# Nanobody substitutions against a plasmid maintenance system antidote-like protein

The surface covered by the starting nanobody was formed by helices and adjoining loops of the target, a bacterial plasmid maintenance system antidote-like protein. It presented leucine, phenylalanine and methionine side chains alongside glutamates and accessible backbone groups. All structures and binding outcomes described here were computed, and none was measured.

Target sequence: MESADLIPPVHPGEILKEEFLKELGLSHHSLAQSLGVAQRRVDEILEGRSDVDADMALRLARFFGMSPEFWMGIQNHYDLDTAEQKFRSELEAITPLAAPH

Starting binder sequence: QLQLQESGPGLVKPSETLSLTCTVSGGSKDFSFYTLGWIRQPPGKGLEWIGHIQGSGITHYEPSLENRVTISVDTSKNQFSLKLSSVTAADTAVYYCARLNPRTGTRHRGQGTLVTVSS

Modelled complex:
């Protein structure tokens, strides 16, 4: 068992909650209102129950003045880490193509 | 060294306008690349976001404060400011200015300045 499997992947909602909302004192209600979305949609992301999809990434980016790729990158990393932990044996059974690029 | 320093009157009378300035020194002074904002902490309470202005000039304000808040930038003086009109005792707080690098997520906050709203 590799030690990396013992480290939980970081959900983008955790980054949004801990690095942005908490540091700014921005409530989830005010964020949802500013993004123009239902509060439940924000809450599910903050609790790690829903993905940041492209629509939400664009809204967050416009609100914070950031690249939408910032949010999509965190989500992609989370998805890949989660899937790798879940499917490791199946993935390791795949023989890499010994081929060029 | 990047520093953010709040300045302005520490005492404001009810119904008047609270006015604070944040001076940015050290670091990059090209405000067009940063999101600049204000937060506050009332006595005994948590942080409350007030609003921010993006490099494009687009502003976002806390909805409950929106009709009383203006955030503006003066790039010639390396400053940005907060105006909060029609203050009451509920607006007594430590006020902080802040800068977010939106490409890296890096944030800096000033040391804060107490503003008391009192007769």
């Amino acid at each position: 068992m590799e030690s990396a499997d013992l480290i939980p992947p970081v959900h983008p909602g955790e980054i949004l909650k801990e690095e942005f909302l908490k540091e700014l004192g921005l409530s989830h209600h005010s964020l949802a209102q500013s993004l123009g979305v239902a509060q439940r949609r924000v809450d599910e992301i903050l609790e790690g129950r829903s993905d940041v999809d492209a629509d939400m990434a664009l809204r967050l980016a416009r609100f914070f003045g950031m690249s939408p790729e910032f949010w999509m990158g965190i989500q992609n990393h989370y998805d890949l880490d989660t899937a790798e932990q879940k499917f490791r044996s199946e993935l390791e059974a795949i023989t890499p193509l010994a081929a060029p690029h | 060294q990047l520093q953010l320093q709040e300045s302005g009157p520490g005492l404001v009378k009810p119904s008047e306008t609270l006015s604070l300035t944040c001076t940015v020194s050290g670091g990059s002074k090209d405000f067009s690349f940063y999101t600049l904002g204000w937060i506050r902490q009332p006595p005994g309470k948590g942080l409350e976001w007030i609003g921010h202005i993006q490099g494009s000039g687009i502003t976002h304000y806390e909805p409950s404060l929106e009709n009383r808040v203006t955030i503006s930038v003066d790039t010639s003086k390396n400053q940005f400011s907060l105006k909060l009109s029609s203050v009451t005792a509920a607006d007594t707080a430590v006020y902080y200015c802040a800068r977010l690098n939106p490409r890296t997520g890096t944030r800096h906050r000033g040391q804060g300045t107490l503003v008391t709203v009192s007769s």

Residues were numbered sequentially along each chain, without an antibody scheme. In the binder's framework, I39 and W49 lay against target L24, and W49 also met target L26 and F63. From the binder's complementarity-determining regions (CDRs), T35, H52, Q54 and H60 engaged the target stretch from R62 to G65, while L100, P102 and R107 reached target residues including E19, F20 and M66. Each design carried one substitution in the binder and was compared with the incumbent, the best design up to that point.

## 1. Q to N at position 54

Against the target, Q to N at position 54 made for a worse predicted binder. In CDR2, Q54 had hydrogen-bonded to the backbone of target R62 and F63 and rested against G65. Asparagine keeps the amide but is one methylene shorter, which may have mattered in this background, although the variant could not be placed reliably.

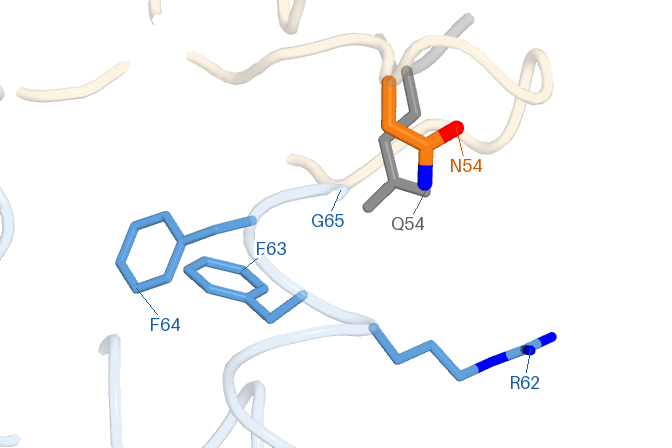
Q to N at position 54, with the old side chain in gray, the new one in orange, and target R62, F63, F64 and G65 in blue. These views use one predicted model apiece and draw its polar contacts as dashes; the text goes by what most predictions agree on, which may be fewer bonds.

## 2. T to Y at position 35

In silico, affinity with T to Y at position 35 declined relative to the incumbent. The small CDR1 threonine had formed a hydrogen bond to the backbone of target F64. A phenol ring was plausibly too bulky for so close an approach, but no dependable model of the complex emerged to confirm this.

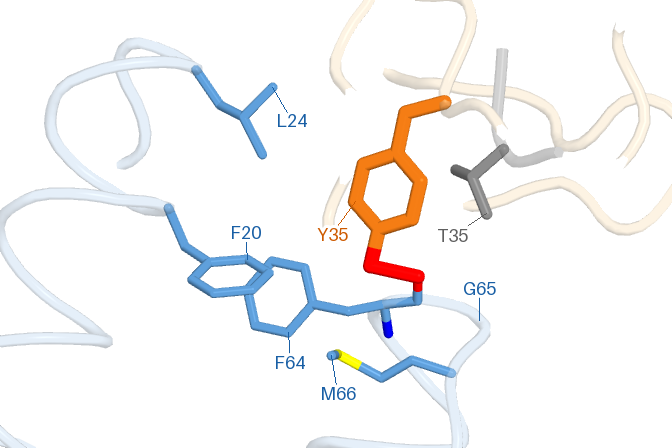
T to Y at position 35, with target F20, L24, F64, G65 and M66.

## 3. T to S at position 35

Incorporating T to S at position 35 was predicted to reduce affinity. Serine retains a hydroxyl that could in principle bond to the target F64 backbone, yet the binding mode became uncertain. Threonine's methyl group may have helped to orient the hydroxyl, something the more freely rotating serine would do less well.

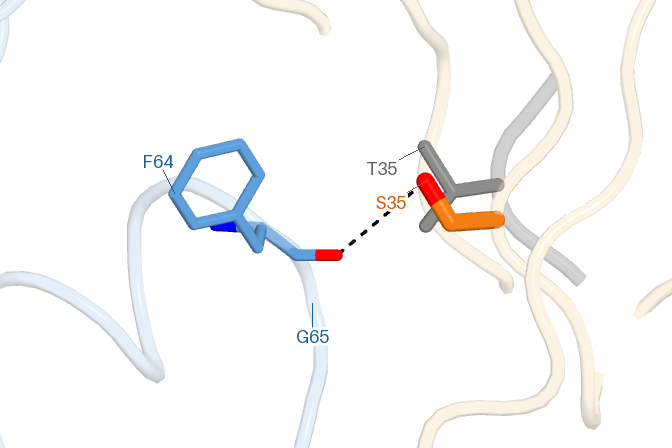
T to S at position 35, beside target F64 and G65.

## 4. H to W at position 52

Substituting H to W at position 52 gave a poorer binder in the model. H52, in CDR2, had touched target F63 and F64 while hydrogen-bonding to the F63 backbone. The larger indole probably could not reproduce this combination of fit and polar geometry, though its own contacts remained unresolved.

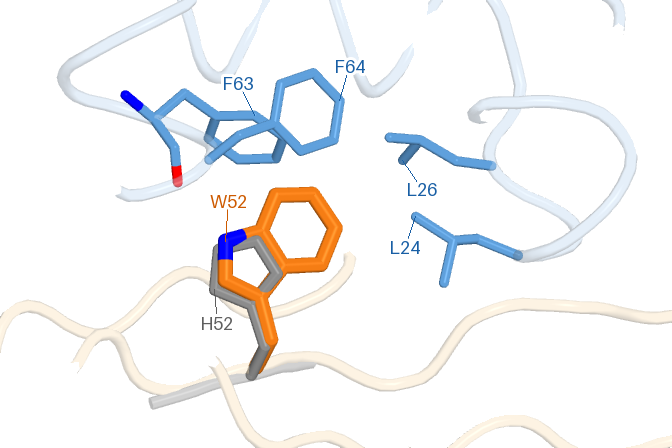
H to W at position 52, overlaid on the earlier design's pose, with target L24, L26, F63 and F64.

## 5. H to E at position 60

Computed affinity fell below the incumbent's with H to E at position 60. The CDR2 histidine had leaned on target F63, whereas the glutamate variant had no trustworthy placement. A carboxylate is costly to desolvate beside a phenyl ring, which offered a likely explanation.

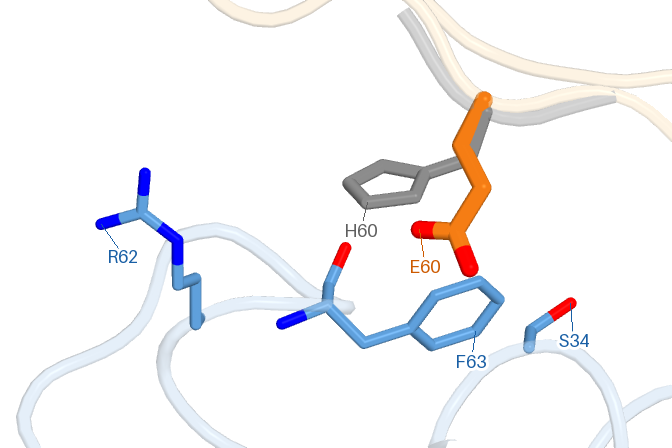
H to E at position 60, overlaid on the earlier design's pose, with target S34, R62 and F63.

## 6. F to D at position 33

Introducing F to D at position 33 was predicted to boost affinity, and this design became the incumbent. Neither residue at this CDR1 position made persistent contact with the target, so the contacts did not explain the gain. Exchanging an aromatic group for a small charged one may have influenced the loop's conformation.

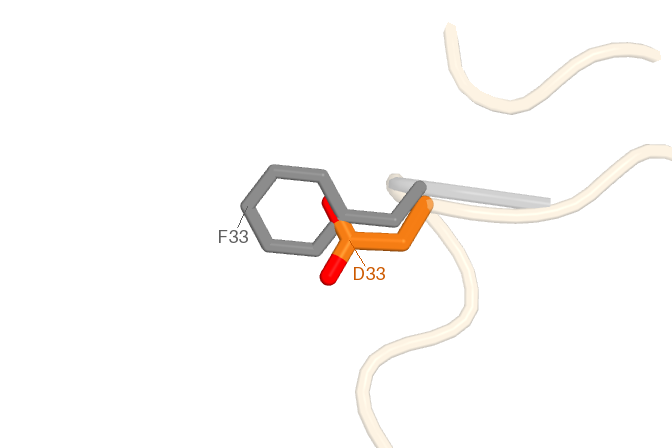
F to D at position 33, with no target residue near enough to be drawn.

## 7. L to S at position 36

Against the target, L to S at position 36 left predicted binding about unchanged. Neither leucine nor serine engaged the target consistently from this CDR1 site, in keeping with the neutral result. The substitution was not carried forward.

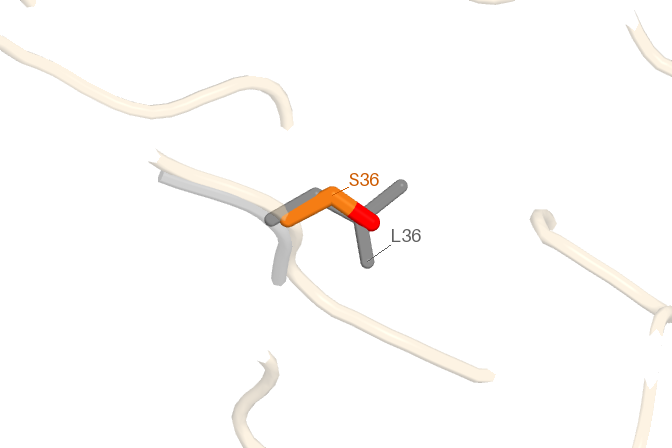
L to S at position 36, with no target residue within drawing range.

## 8. Q to G at position 54

In silico, affinity with Q to G at position 54 dropped far below the incumbent's. Glycine removed the side chain that had bonded to the backbone of target R62 and F63, and no credible complex was obtained. Both the vacated space and added flexibility in CDR2 could have contributed.

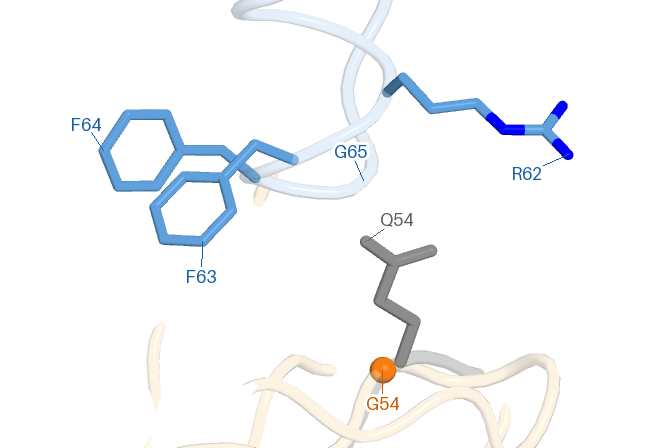
Q to G at position 54, facing target R62, F63, F64 and G65.

## 9. Q to R at position 54

Incorporating Q to R at position 54 lowered the expected affinity. The binder adopted a different pose, in which arginine formed salt bridges with target E14 and E19 in place of glutamine's bonds to the R62 and F63 backbone. The long cationic side chain apparently suited the original site poorly, and the new ion pairs did not compensate.

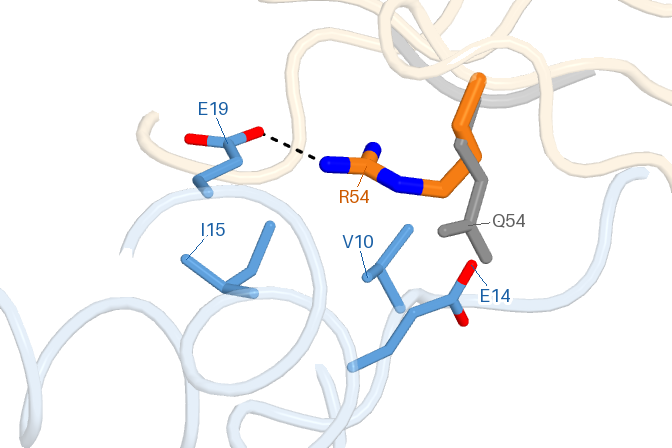
Q to R at position 54, with the old binder overlaid on the new pose, near target V10, E14, I15 and E19.

## 10. H to L at position 60

The substitution H to L at position 60 made for a far worse predicted binder. Histidine had lain against target F63, but the leucine variant could not be positioned with any certainty. Although leucine is ordinarily a reasonable partner for phenylalanine, hydrophobicity alone seemed insufficient in this background.

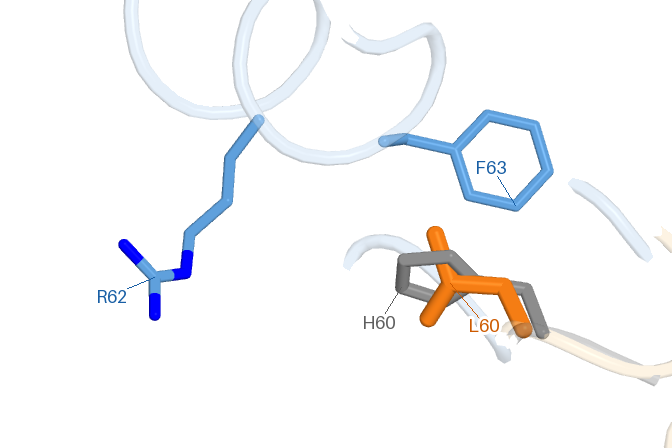
H to L at position 60, beside target R62 and F63.

## 11. R to I at position 107

Computed affinity improved greatly with R to I at position 107, and this design became the incumbent, retaining D33. In CDR3, arginine had formed a salt bridge with target E19 and a hydrogen bond to its backbone. Isoleucine gave these up and settled against target L24. Elsewhere, binder R109 gained a salt bridge and a backbone hydrogen bond with target E23, while binder P63 lost contact with target S30.

The gain plausibly came from covering a hydrophobic target residue with a nonpolar side chain, while a nearby arginine still paired with the acidic edge of the site.

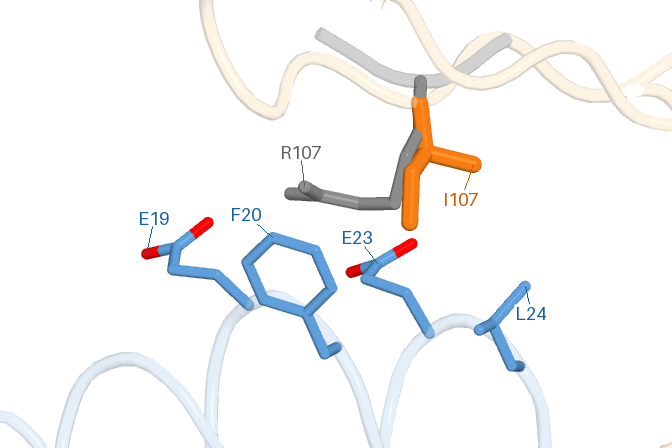
R to I at position 107, with target E19, F20, E23 and L24.

## 12. G to F at position 105

Introducing G to F at position 105 was predicted to reduce affinity sharply. The CDR3 glycine had only grazed target F20, M66 and F70, whereas phenylalanine pressed against target I15 and F70. Binder I107 gained contact with target E23, but binder R109 lost its salt bridge and hydrogen bond to that residue. Accommodating the ring may have shifted the loop at a cost exceeding the value of the new packing.

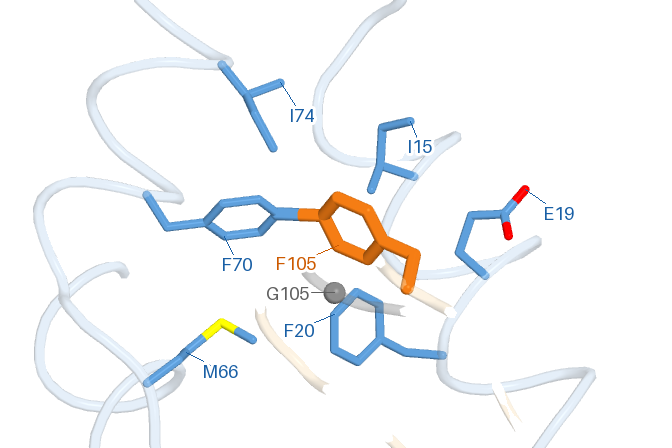
G to F at position 105, with target I15, F20, M66 and F70 among the residues drawn.

## 13. Q to N at position 54

Made on the incumbent carrying D33 and I107, Q to N at position 54 gave an essentially unchanged predicted binder and was not retained. Asparagine lost the hydrogen bonds to the target R62 and F63 backbone and merely brushed R62 and G65. The same substitution had been harmful in design 1, suggesting that the interface now depended less on those bonds.

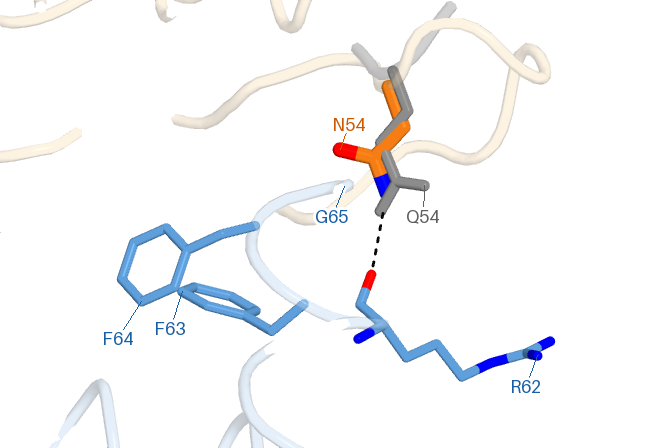
Q to N at position 54, alongside target R62, F63, F64 and G65.

## 14. T to L at position 35

In silico, affinity with T to L at position 35 declined steeply. Leucine touched target F64 but could not replace threonine's hydrogen bond to its backbone. Binder L100 also lost contact with target F64 and M66, and binder R109 lost its bond to the target E23 backbone, although binder I107 gained contact with E23. The larger nonpolar residue thus appeared to disturb the interface beyond its own site.

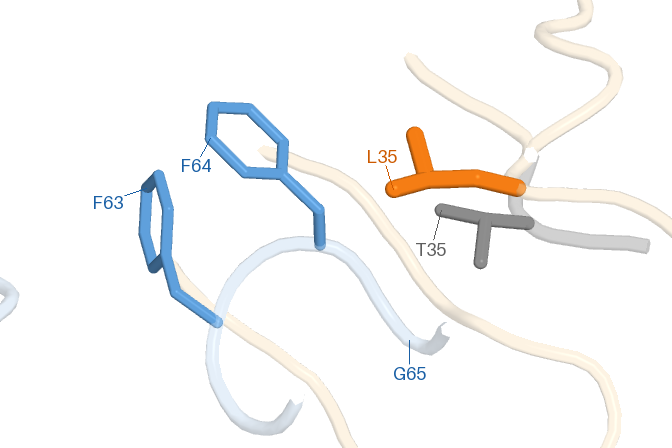
T to L at position 35, with target F63, F64 and G65.

## 15. T to N at position 35

Incorporating T to N at position 35 did not appreciably alter predicted affinity, and threonine was kept. Asparagine preserved the hydrogen bond to the target F64 backbone, although binder L100 no longer reached target M66. A compact polar residue able to hold that bond therefore seemed sufficient.

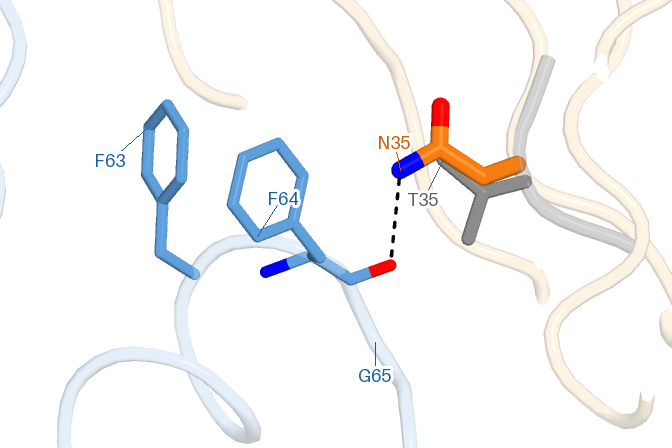
T to N at position 35, near target F63, F64 and G65.

## 16. L to V at position 100

Against the target, L to V at position 100 made for a much weaker modelled binder. The CDR3 leucine had nestled among target F20, F64 and M66, whereas valine maintained no stable contact. Valine is also nonpolar but is one carbon shorter, and it probably could not reach this hydrophobic cluster.

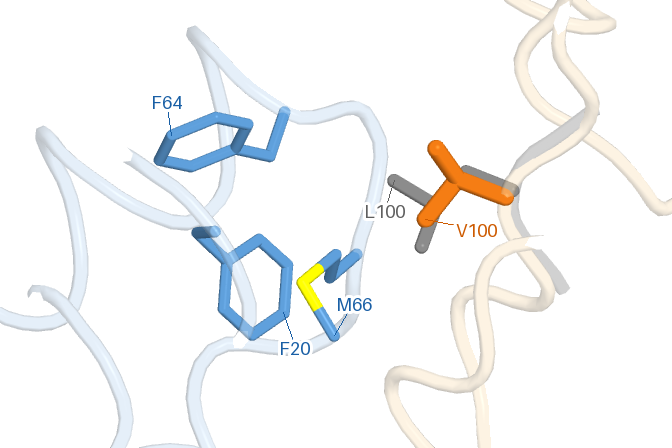
L to V at position 100, with target F20, F64 and M66.

## 17. H to I at position 60

Computed affinity with H to I at position 60 was on par with that of the incumbent, which stayed in place. Isoleucine maintained the contact with target F63, and binder I107 additionally met target F20. The imidazole thus appeared dispensable here. The contrast with leucine in design 10 could have reflected side-chain shape or the intervening substitution at position 107.

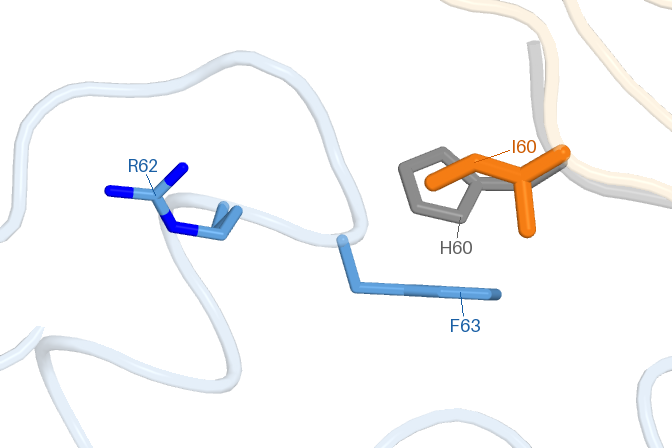
H to I at position 60, beside target R62 and F63.

## 18. H to E at position 60

Introducing H to E at position 60 into the current incumbent was predicted to reduce affinity severely. As in design 5, replacing the histidine that met target F63 left no well-defined binding mode. A negative charge next to this aromatic residue appeared unfavorable in both backgrounds.

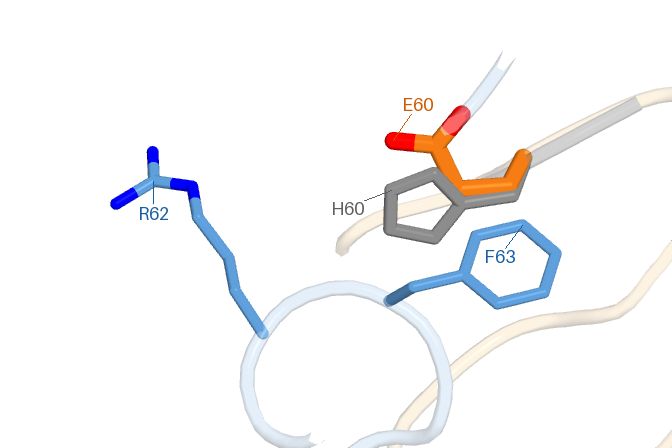
H to E at position 60, overlaid on the earlier design's pose, with target R62 and F63.

## 19. T to Q at position 35

The substitution T to Q at position 35 yielded a far poorer predicted binder. Glutamine lay against target F64 without bonding to its backbone, and binder R109 lost its salt bridge with target E23. Because asparagine had been tolerated in the same background, the extra methylene probably put the amide out of register with its partner.

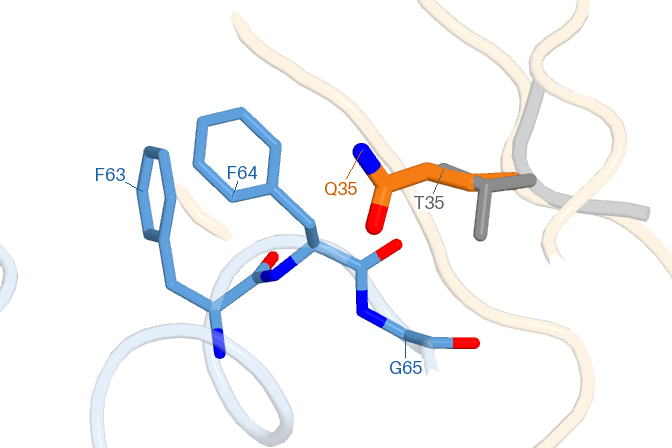
T to Q at position 35, facing target F63, F64 and G65.

## The best design and what the target favored

Design 11 was the best overall, combining F to D at position 33 with R to I at position 107. It was predicted to bind far better than the starting design, and its interface was modelled with moderate confidence.

Final binder sequence: QLQLQESGPGLVKPSETLSLTCTVSGGSKDFSDYTLGWIRQPPGKGLEWIGHIQGSGITHYEPSLENRVTISVDTSKNQFSLKLSSVTAADTAVYYCARLNPRTGTIHRGQGTLVTVSS

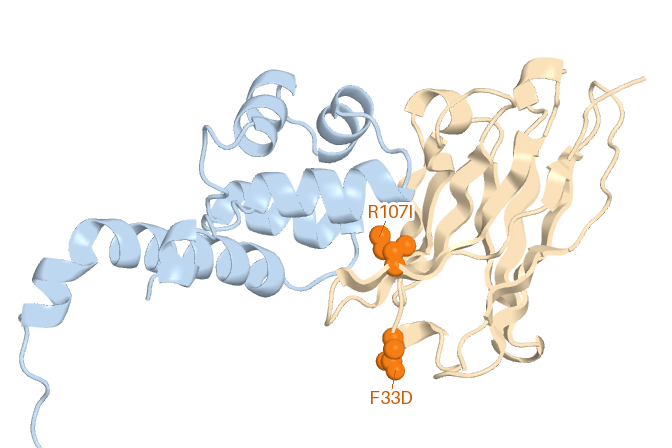
The whole final complex, with the target in pale blue, the binder in pale orange, and side chains that differ from the start as orange spheres.

The predictions favored nonpolar side chains long enough to cover the target's hydrophobic patch: binder L100 against target F20, F64 and M66, and binder I107 against target L24, with binder R109 pairing with target E23 nearby. Binder I39 and W49 also covered target L24 but were never varied. Away from direct contact, aspartate was preferred to phenylalanine at position 33.

Along the target backbone from R62 to F64, the predictions favored well-placed hydrogen-bonding groups: threonine or asparagine at binder position 35, histidine at 52, and glutamine at 54, where asparagine was tolerated only in the improved background. At position 60, histidine or isoleucine suited target F63. The models disfavored added bulk at positions 52 and 105, serine or larger residues such as leucine, glutamine and tyrosine at 35, glycine or arginine at 54, glutamate or leucine at 60, and shortening the leucine at 100.